Designing a minibinder against a Lactococcus phage replisome organizer

How does a small helical protein grip a surface that mixes charge with grease? The site on this target, a phage replisome organizer N-terminal domain-containing protein from Lactococcus, sets acidic and basic side chains beside leucine, methionine and proline. A binder has to cover the nonpolar groups without stranding charges away from water or a partner.

Target sequence: MVEISWIKLSVNIFDDEKMKLIDEMPENDAIFRIWVYLLSLAGKTNDSGLVYLSNHIPYTDEMISALCNRPVSTVRLALKTFRDFGLIEIYDNNMIGISNWEKHQNIDGMV

Starting binder, 65 residues: MSIEEVRDEIGYDEFTDEQLEEDLKLDKALMEIFAKRGSPEAKKLYRIWKNYVDAIEEVLAENRQ

Co-folded model of the target and the binder:
Amino acid sequence: MVEISWIKLSVNIFDDEKMKLIDEMPENDAIFRIWVYLLSLAGKTNDSGLVYLSNHIPYTDEMISALCNRPVSTVRLALKTFRDFGLIEIYDNNMIGISNWEKHQNIDGMV
Amino acid sequence: MSIEEVRDEIGYDEFTDEQLEEDLKLDKALMEIFAKRGSPEAKKLYRIWKNYVDAIEEVLAENRQ
């Protein structure tokens, strides 16, 4: 199994209207920090954009809060924002998945 | 999405009053930001965040019973 050390980030990430809305939020820096952290975790997991610990244990908001050194309420705001913006999905078992991961990491523009 | 669906999906009925108040503070601030913008996206997000706020306030009111 090959570990990946890099993930793709679109150079246009900050041109999107939704990202511009995040820039206006009081917690915008924390939200972007959490976003980048989730992308890094999804890359390390390397399983179609899913974000989980060993044995497929989902990250909780308390875990992300501790790992990012941000209040849990800020993490809850960020996760709601990402979900409602279509950037992540949160499944019934609380597993987080990065939306469109395969398209963005493996084959940009081939769909 | 109805207020009832928001409470079930987020799990606000399981939150402590302190957790609800913390989220309410941030969600209200964001709702005001969206209310000041006139774009179609901001109007859609205003409605979404208003539902979060209304759901939290409903649970808080019920807890005071």
């Amino acid at each position: 199994m090959v570990e990946i050390s890099w993930i793709k980030l679109s150079v246009n990430i900050f041109d999107d209207e939704k990202m511009k809305l995040i820039d206006e939020m009081p917690e915008n820096d924390a939200i972007f920090r959490i976003w980048v952290y989730l992308l890094s975790l999804a890359g390390k997991t390397n399983d179609s954009g899913l974000v989980y610990l060993s044995n497929h244990i989902p990250y909780t908001d308390e875990m992300i809060s501790a790992l990012c050194n941000r209040p849990v309420s800020t993490v809850r705001l960020a996760l709601k924002t990402f979900r409602d913006f279509g950037l992540i999905e949160i499944y019934d078992n609380n597993m987080i998945g990065i939306s469109n991961w395969e398209k963005h990491q493996n084959i940009d523009g081939m769909v | 999405m109805s207020i009832e669906e928001v409470r079930d999906e987020i799990g606000y009925d399981e939150f402590t009053d302190e957790q609800l108040e913390e989220d309410l503070k941030l969600d209200k601030a964001l709702m005001e930001i969206f209310a000041k913008r006139g774009s179609p996206e901001a109007k859609k997000l205003y409605r979404i965040w208003k539902n979060y706020v209304d759901a939290i306030e409903e649970v808080l009111a019920e807890n005071r019973q």

The site has two parts, a stretch from L21 to E27 that runs from helix into loop, and a helical face from S73 to F85. The binder presents three helices and their connecting loops. Every complex described here is a model, and every binding outcome is a prediction drawn from it, not a measurement.

Each variant carries a pair of binder mutations and is compared with the baseline, the best design up to that point.

1. E9R with Y52R is predicted to weaken binding. In the starting design, E9 in helix 1 forms a salt bridge with target R83, while Y52 in helix 3 lies against target K80 and hydrogen-bonds to R83 and D84. The variant has no reliable pose, but two new positive charges near R83 plausibly bring repulsion.

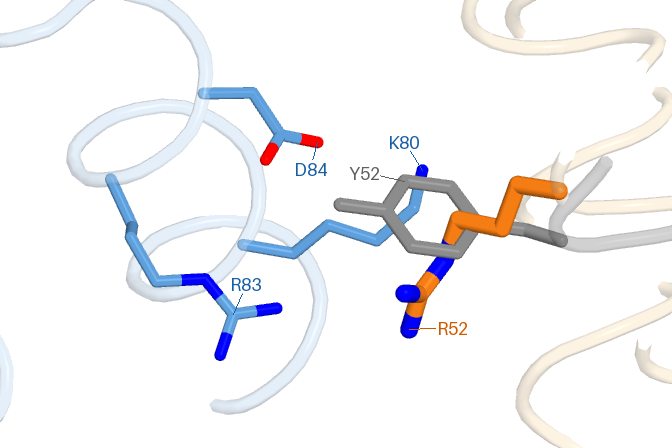
Y52R beside target K80, R83 and D84, with the old side chain gray, the new one orange and target residues blue. Throughout, dashed lines are the polar contacts of just the one model drawn; the text counts only contacts that most of the models share.

2. With E9Y and D27E, the binder is less likely to bind, by the model, and its placement is uncertain. Tyrosine cannot reproduce the salt bridge to target R83. D27, in helix 2, pairs with target K80; glutamate keeps the charge, but its extra methylene may misplace it.

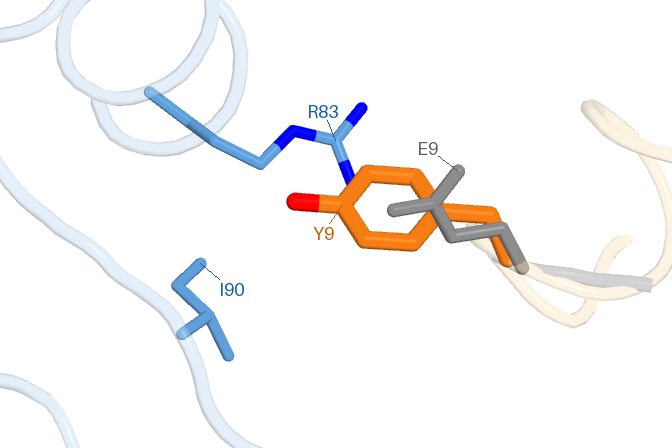
E9Y, overlaid on the baseline pose, with target R83 and I90.

3. Y12E and F15L together weaken predicted binding. Both sit in the loop after helix 1, where Y12 hydrogen-bonds to target K80 and F15 rests on target R76. No dependable pose emerges. Aromatic rings stack well against arginine, so losing the phenylalanine may be part of the cost.

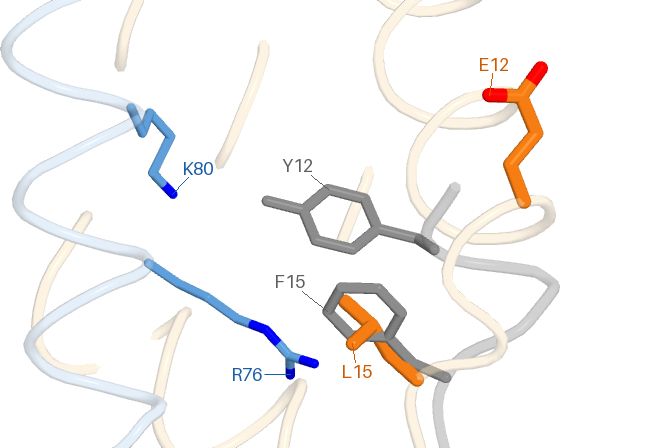
F15L and Y12E with target R76 and K80.

4. I10M plus F34L makes the binder much more likely to bind, by the model. M10 in helix 1 lies against target K80 as isoleucine did, and L34 in helix 2 keeps the contact with target L21. Binder A29 newly meets target P26. A flexible methionine and a smaller residue at 34 may let the helices settle better, though the contacts change too little to explain so large a gain. Both mutations enter the baseline.

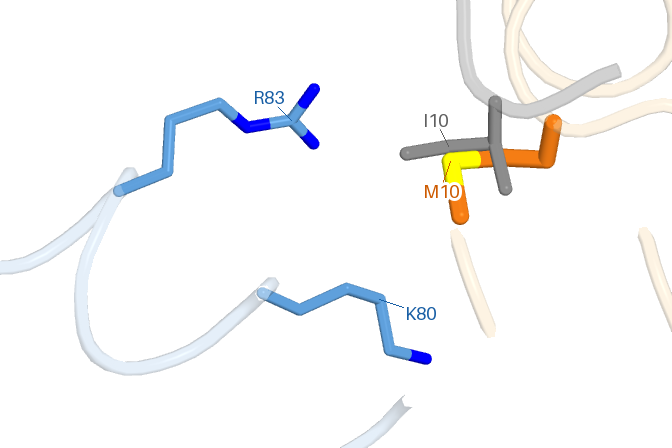
I10M near target K80 and R83.

5. A29E with I48T is predicted to strengthen binding. Position 29 in helix 2 still rests on target P26, and position 48 in helix 3 still only grazes target D84. Glutamate offers a longer stem to lay against proline, and threonine trims nonpolar surface at the rim, but the unchanged contacts leave the cause open. Both are carried forward.

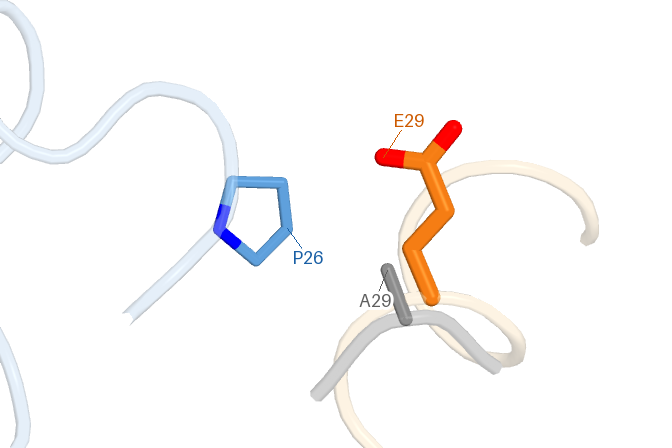
A29E next to target P26.

6. Predicted binding weakens sharply with E9D and E29F. D9 retains the salt bridge to target R83, and F29 remains against target P26, so the contacts do not account for the drop. The shorter acid may pair less comfortably, or the ring may suit this edge poorly.

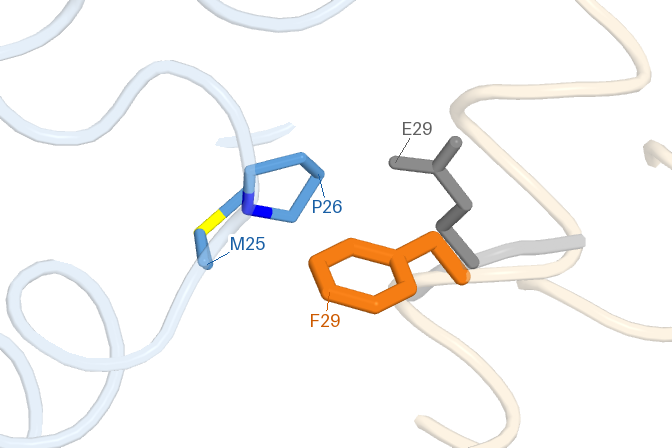
E29F with target M25 and P26.

7. L26R and I33T leave the binder far less likely to bind, by the model. In the baseline these helix 2 residues supply nonpolar contact, L26 to target P26, S73 and L77, and I33 to target E24 and M25. The model cannot place the variant with confidence. A charge and a small polar group probably cover this patch poorly.

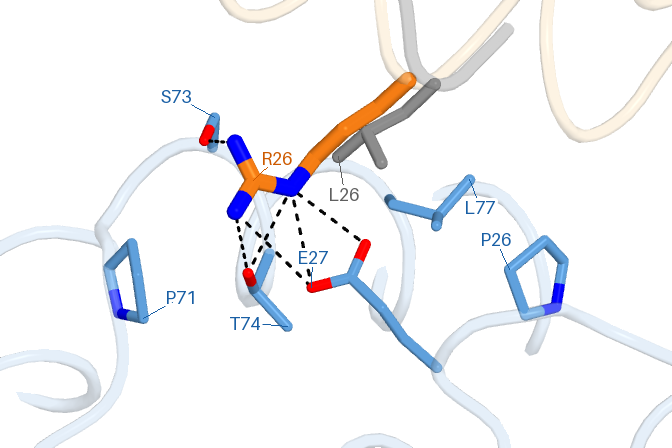
L26R among target P26, E27, P71, S73, T74 and L77.

8. Combining E22D with L30F strengthens predicted binding. In helix 2, L30 touched target M25, whereas F30 spans M25 and P26. Position 22 stays peripheral, brushing target S73 but no longer R76. Binder I33 loses its contact with target M25, and L34 its contact with L21. The broad ring may more than repay these losses, although its effect is not separated from that of D22. This variant becomes the baseline.

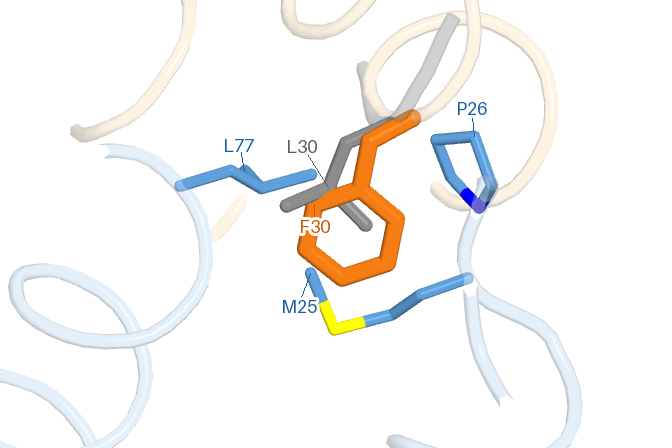
L30F with target M25, P26 and L77.

9. The model rates D23W with D27Q as much less likely to bind. These helix 2 aspartates form salt bridges with target R76 and K80, respectively. Neither replacement is charged, and tryptophan adds considerable bulk. With no trustworthy pose to inspect, the loss of both ion pairs is the likeliest explanation.

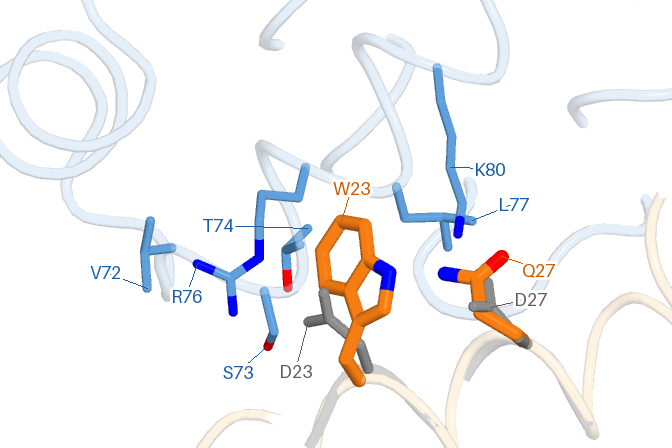
D23W and D27Q, overlaid on the baseline pose, with target V72, S73, T74, R76, L77 and K80.

10. L26E paired with I33L is predicted to weaken binding greatly, and the pose becomes uncertain. Glutamate would put a charge where leucine covers target P26 and L77, near the acidic target E27. I33L is milder chemically, though it changes the shape presented to target E24.

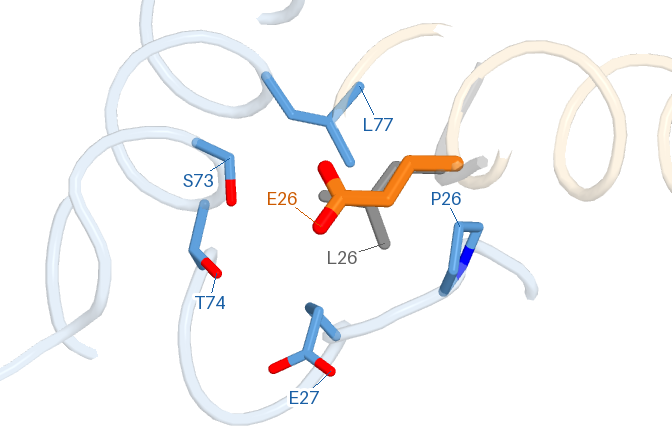
L26E, overlaid on the baseline pose, with target P26, E27, S73, T74 and L77.

11. For L26R with F30R, the prediction is much weaker binding. R26 gives up target P26 and L77 but makes a salt bridge to E27 and hydrogen bonds to S73 and T74. R30 lies on target M25, P26 and L77 and hydrogen-bonds to the P26 backbone. Binder I33 and L34 regain contacts, while D23, E29 and W49 each lose some packing. New polar bonds need not mean a better interface: here they may fail to repay the cost of stripping water from two arginines.

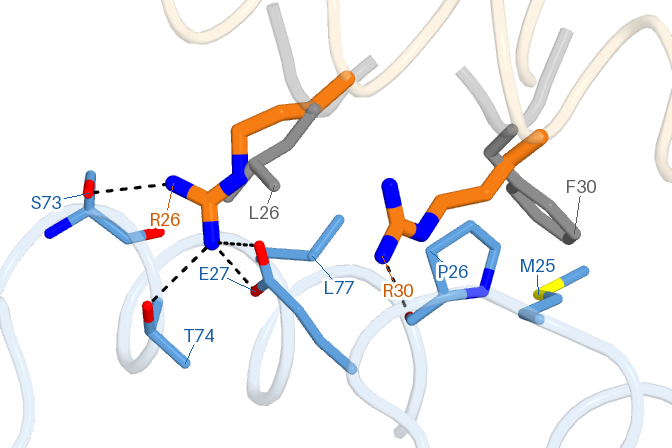
L26R and F30R with target M25, P26, E27, S73, T74 and L77.

12. F15M and W49F lower the modelled likelihood of binding. M15 still rests on target R76. In helix 3, W49 reaches target L77, K80, T81 and D84, but F49 reaches only L77 and K80. Binder I33 recovers target M25, which apparently does not compensate. The smaller ring probably leaves the target helix less well covered, and M15 may contribute too.

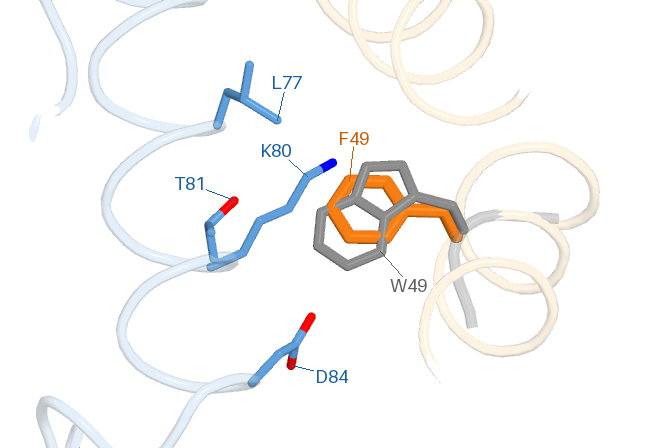
W49F against target L77, K80, T81 and D84.

13. With Q19E and D27E, predicted binding falls steeply and no pose is convincing. Q19 in helix 2 only skims target R76, so an acid there might seem harmless. D27E also appeared in variant 2, which suggests that the salt bridge to target K80 depends on side-chain length, although the mutation is never tested alone.

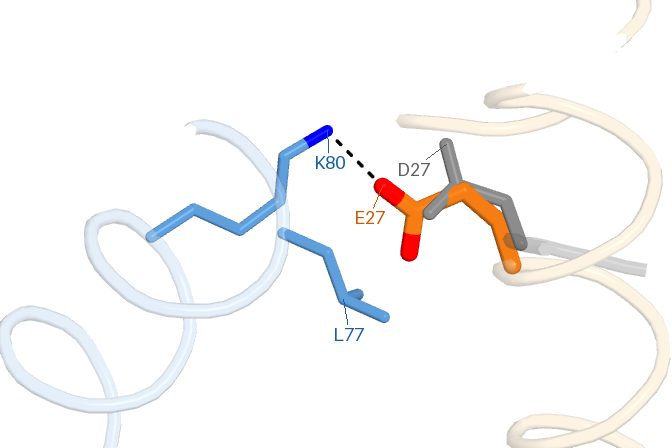
D27E near target L77 and K80.

14. E9A with Y52V is far less likely to bind, by the model. Alanine cannot pair with target R83, and valine lacks the hydroxyl and reach needed to hydrogen-bond with target R83 and D84. The variant's position is unresolved, but removing both partners of R83 is a plausible cause.

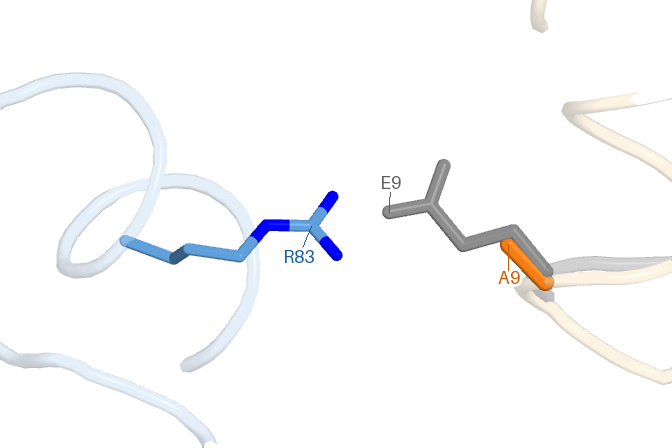
E9A, overlaid on the baseline pose, with target R83.

15. A large predicted weakening follows W49N and Y52E. The two helix 3 rings together cover the target from L77 to D84, both touching K80. No reliable pose remains. Smaller polar side chains would offer much less packing surface, and E52 could be repelled by target D84.

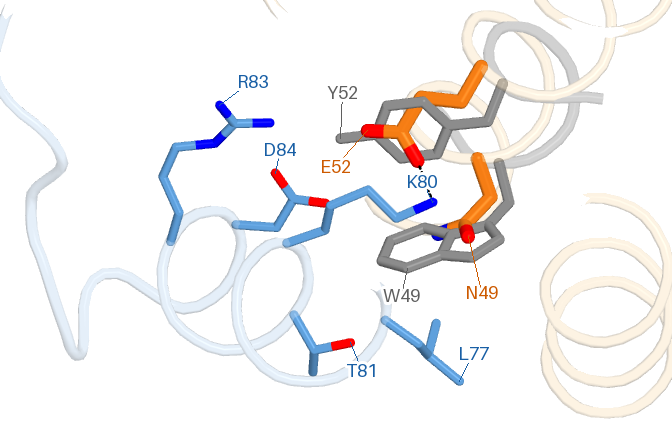
Y52E and W49N with target L77, K80, T81, R83 and D84.

16. F30L together with I33R markedly weakens predicted binding. L30 still touches target M25 and P26. R33 trades isoleucine's packing on target E24 for hydrogen bonds to the backbone of E24 and M25, and lies against M25 and P26. Undoing L30F may cost something, as may bringing a charge onto this nonpolar loop.

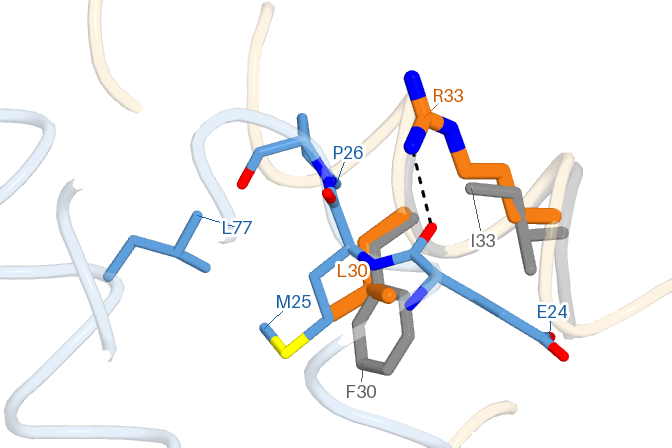
I33R and F30L with target E24, M25, P26 and L77.

17. D22K and D23Y make binding much less likely in the model, which finds no settled pose. D22 has only a glancing contact with target S73, but D23 both packs and pairs with target R76. Tyrosine cannot make that salt bridge, and lysine adds positive charge nearby. As in variant 9, a ring seems a poor substitute for this acid.

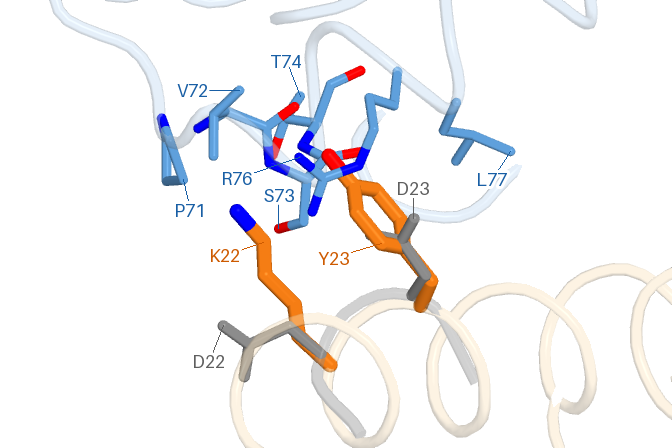
D23Y and D22K, overlaid on the baseline pose, with target P71, V72, S73, T74, R76 and L77.

18. D22Y with L26F is predicted to bind far more weakly. Y22 hydrogen-bonds to target E27 and lies on S73 and L77, while F26 leaves target S73 and adds M25 and I31. Other contacts rearrange: binder D23 shifts its packing from R76 to L77, F30 from P26 to F85, W49 loses L77, and E41 pairs with target K18. The two rings may be wedging the binder out of its earlier fit.

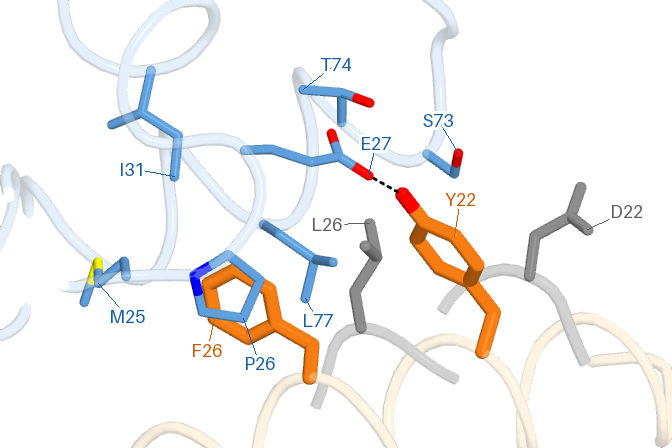
L26F and D22Y with target M25, P26, E27, I31, S73, T74 and L77.

19. F15W and Y52Q greatly reduce the predicted chance of binding, leaving the pose in doubt. Tryptophan may be too large where F15 meets target R76. Glutamine can hydrogen-bond, but it lacks the flat face that Y52 lays against target K80 and may fall short of R83 and D84.

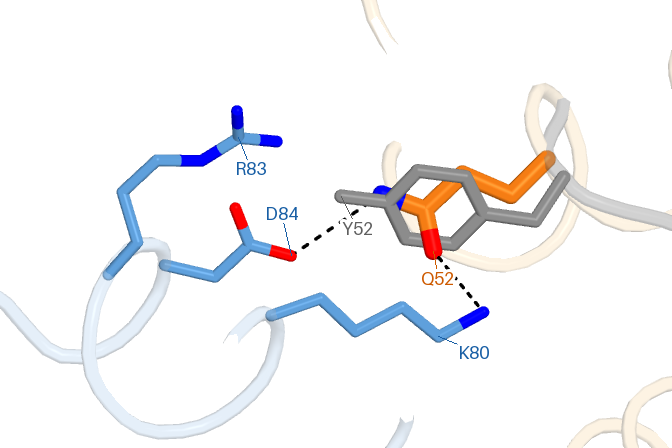
Y52Q near target K80, R83 and D84.

The best design overall is variant 8, which carries I10M, E22D, A29E, L30F, F34L and I48T. Its interface is modelled with confidence, and it is predicted to bind far better than the starting design.

Final binder: MSIEEVRDEMGYDEFTDEQLEDDLKLDKEFMEILAKRGSPEAKKLYRTWKNYVDAIEEVLAENRQ

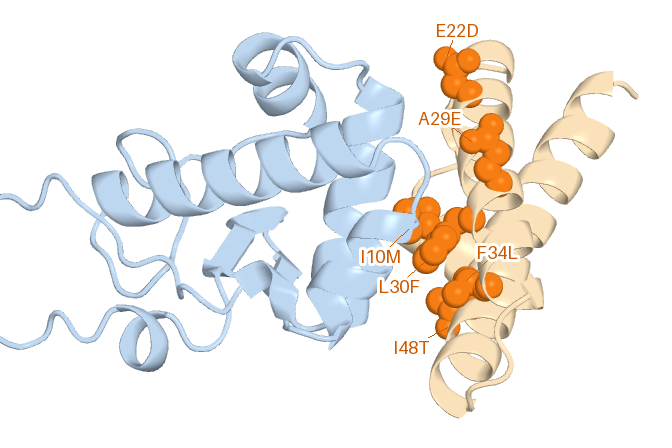
The final complex, with the target pale blue, the binder pale orange and side chains that differ from the start as orange spheres.

What does this target want from a binder? Because mutations came in pairs, each single-position preference is an inference. Along the target helix, the predictions favor acids of the right length facing the basic residues: binder E9 to R83, D23 to R76 and D27 to K80. They also favor aromatic rings on that face, with F15 on R76, W49 across L77, K80, T81 and D84, and Y52 packing on K80 while hydrogen-bonding to R83 and D84. Binder M10 and L45 add nonpolar contact with target K80 and F85.

Around target M25, P26 and L77, the predictions favor closely fitted nonpolar side chains, leucine at binder position 26 and phenylalanine at 30. At the border, binder E29 rests on target P26, I33 meets E24, and R37 pairs with E24 while covering L21.

The modelled outcomes argue against removing or resizing the three acids, shrinking the helix 3 rings, crowding position 26, and placing charges at 26, 30 or 33, even when those charges find new hydrogen bonds.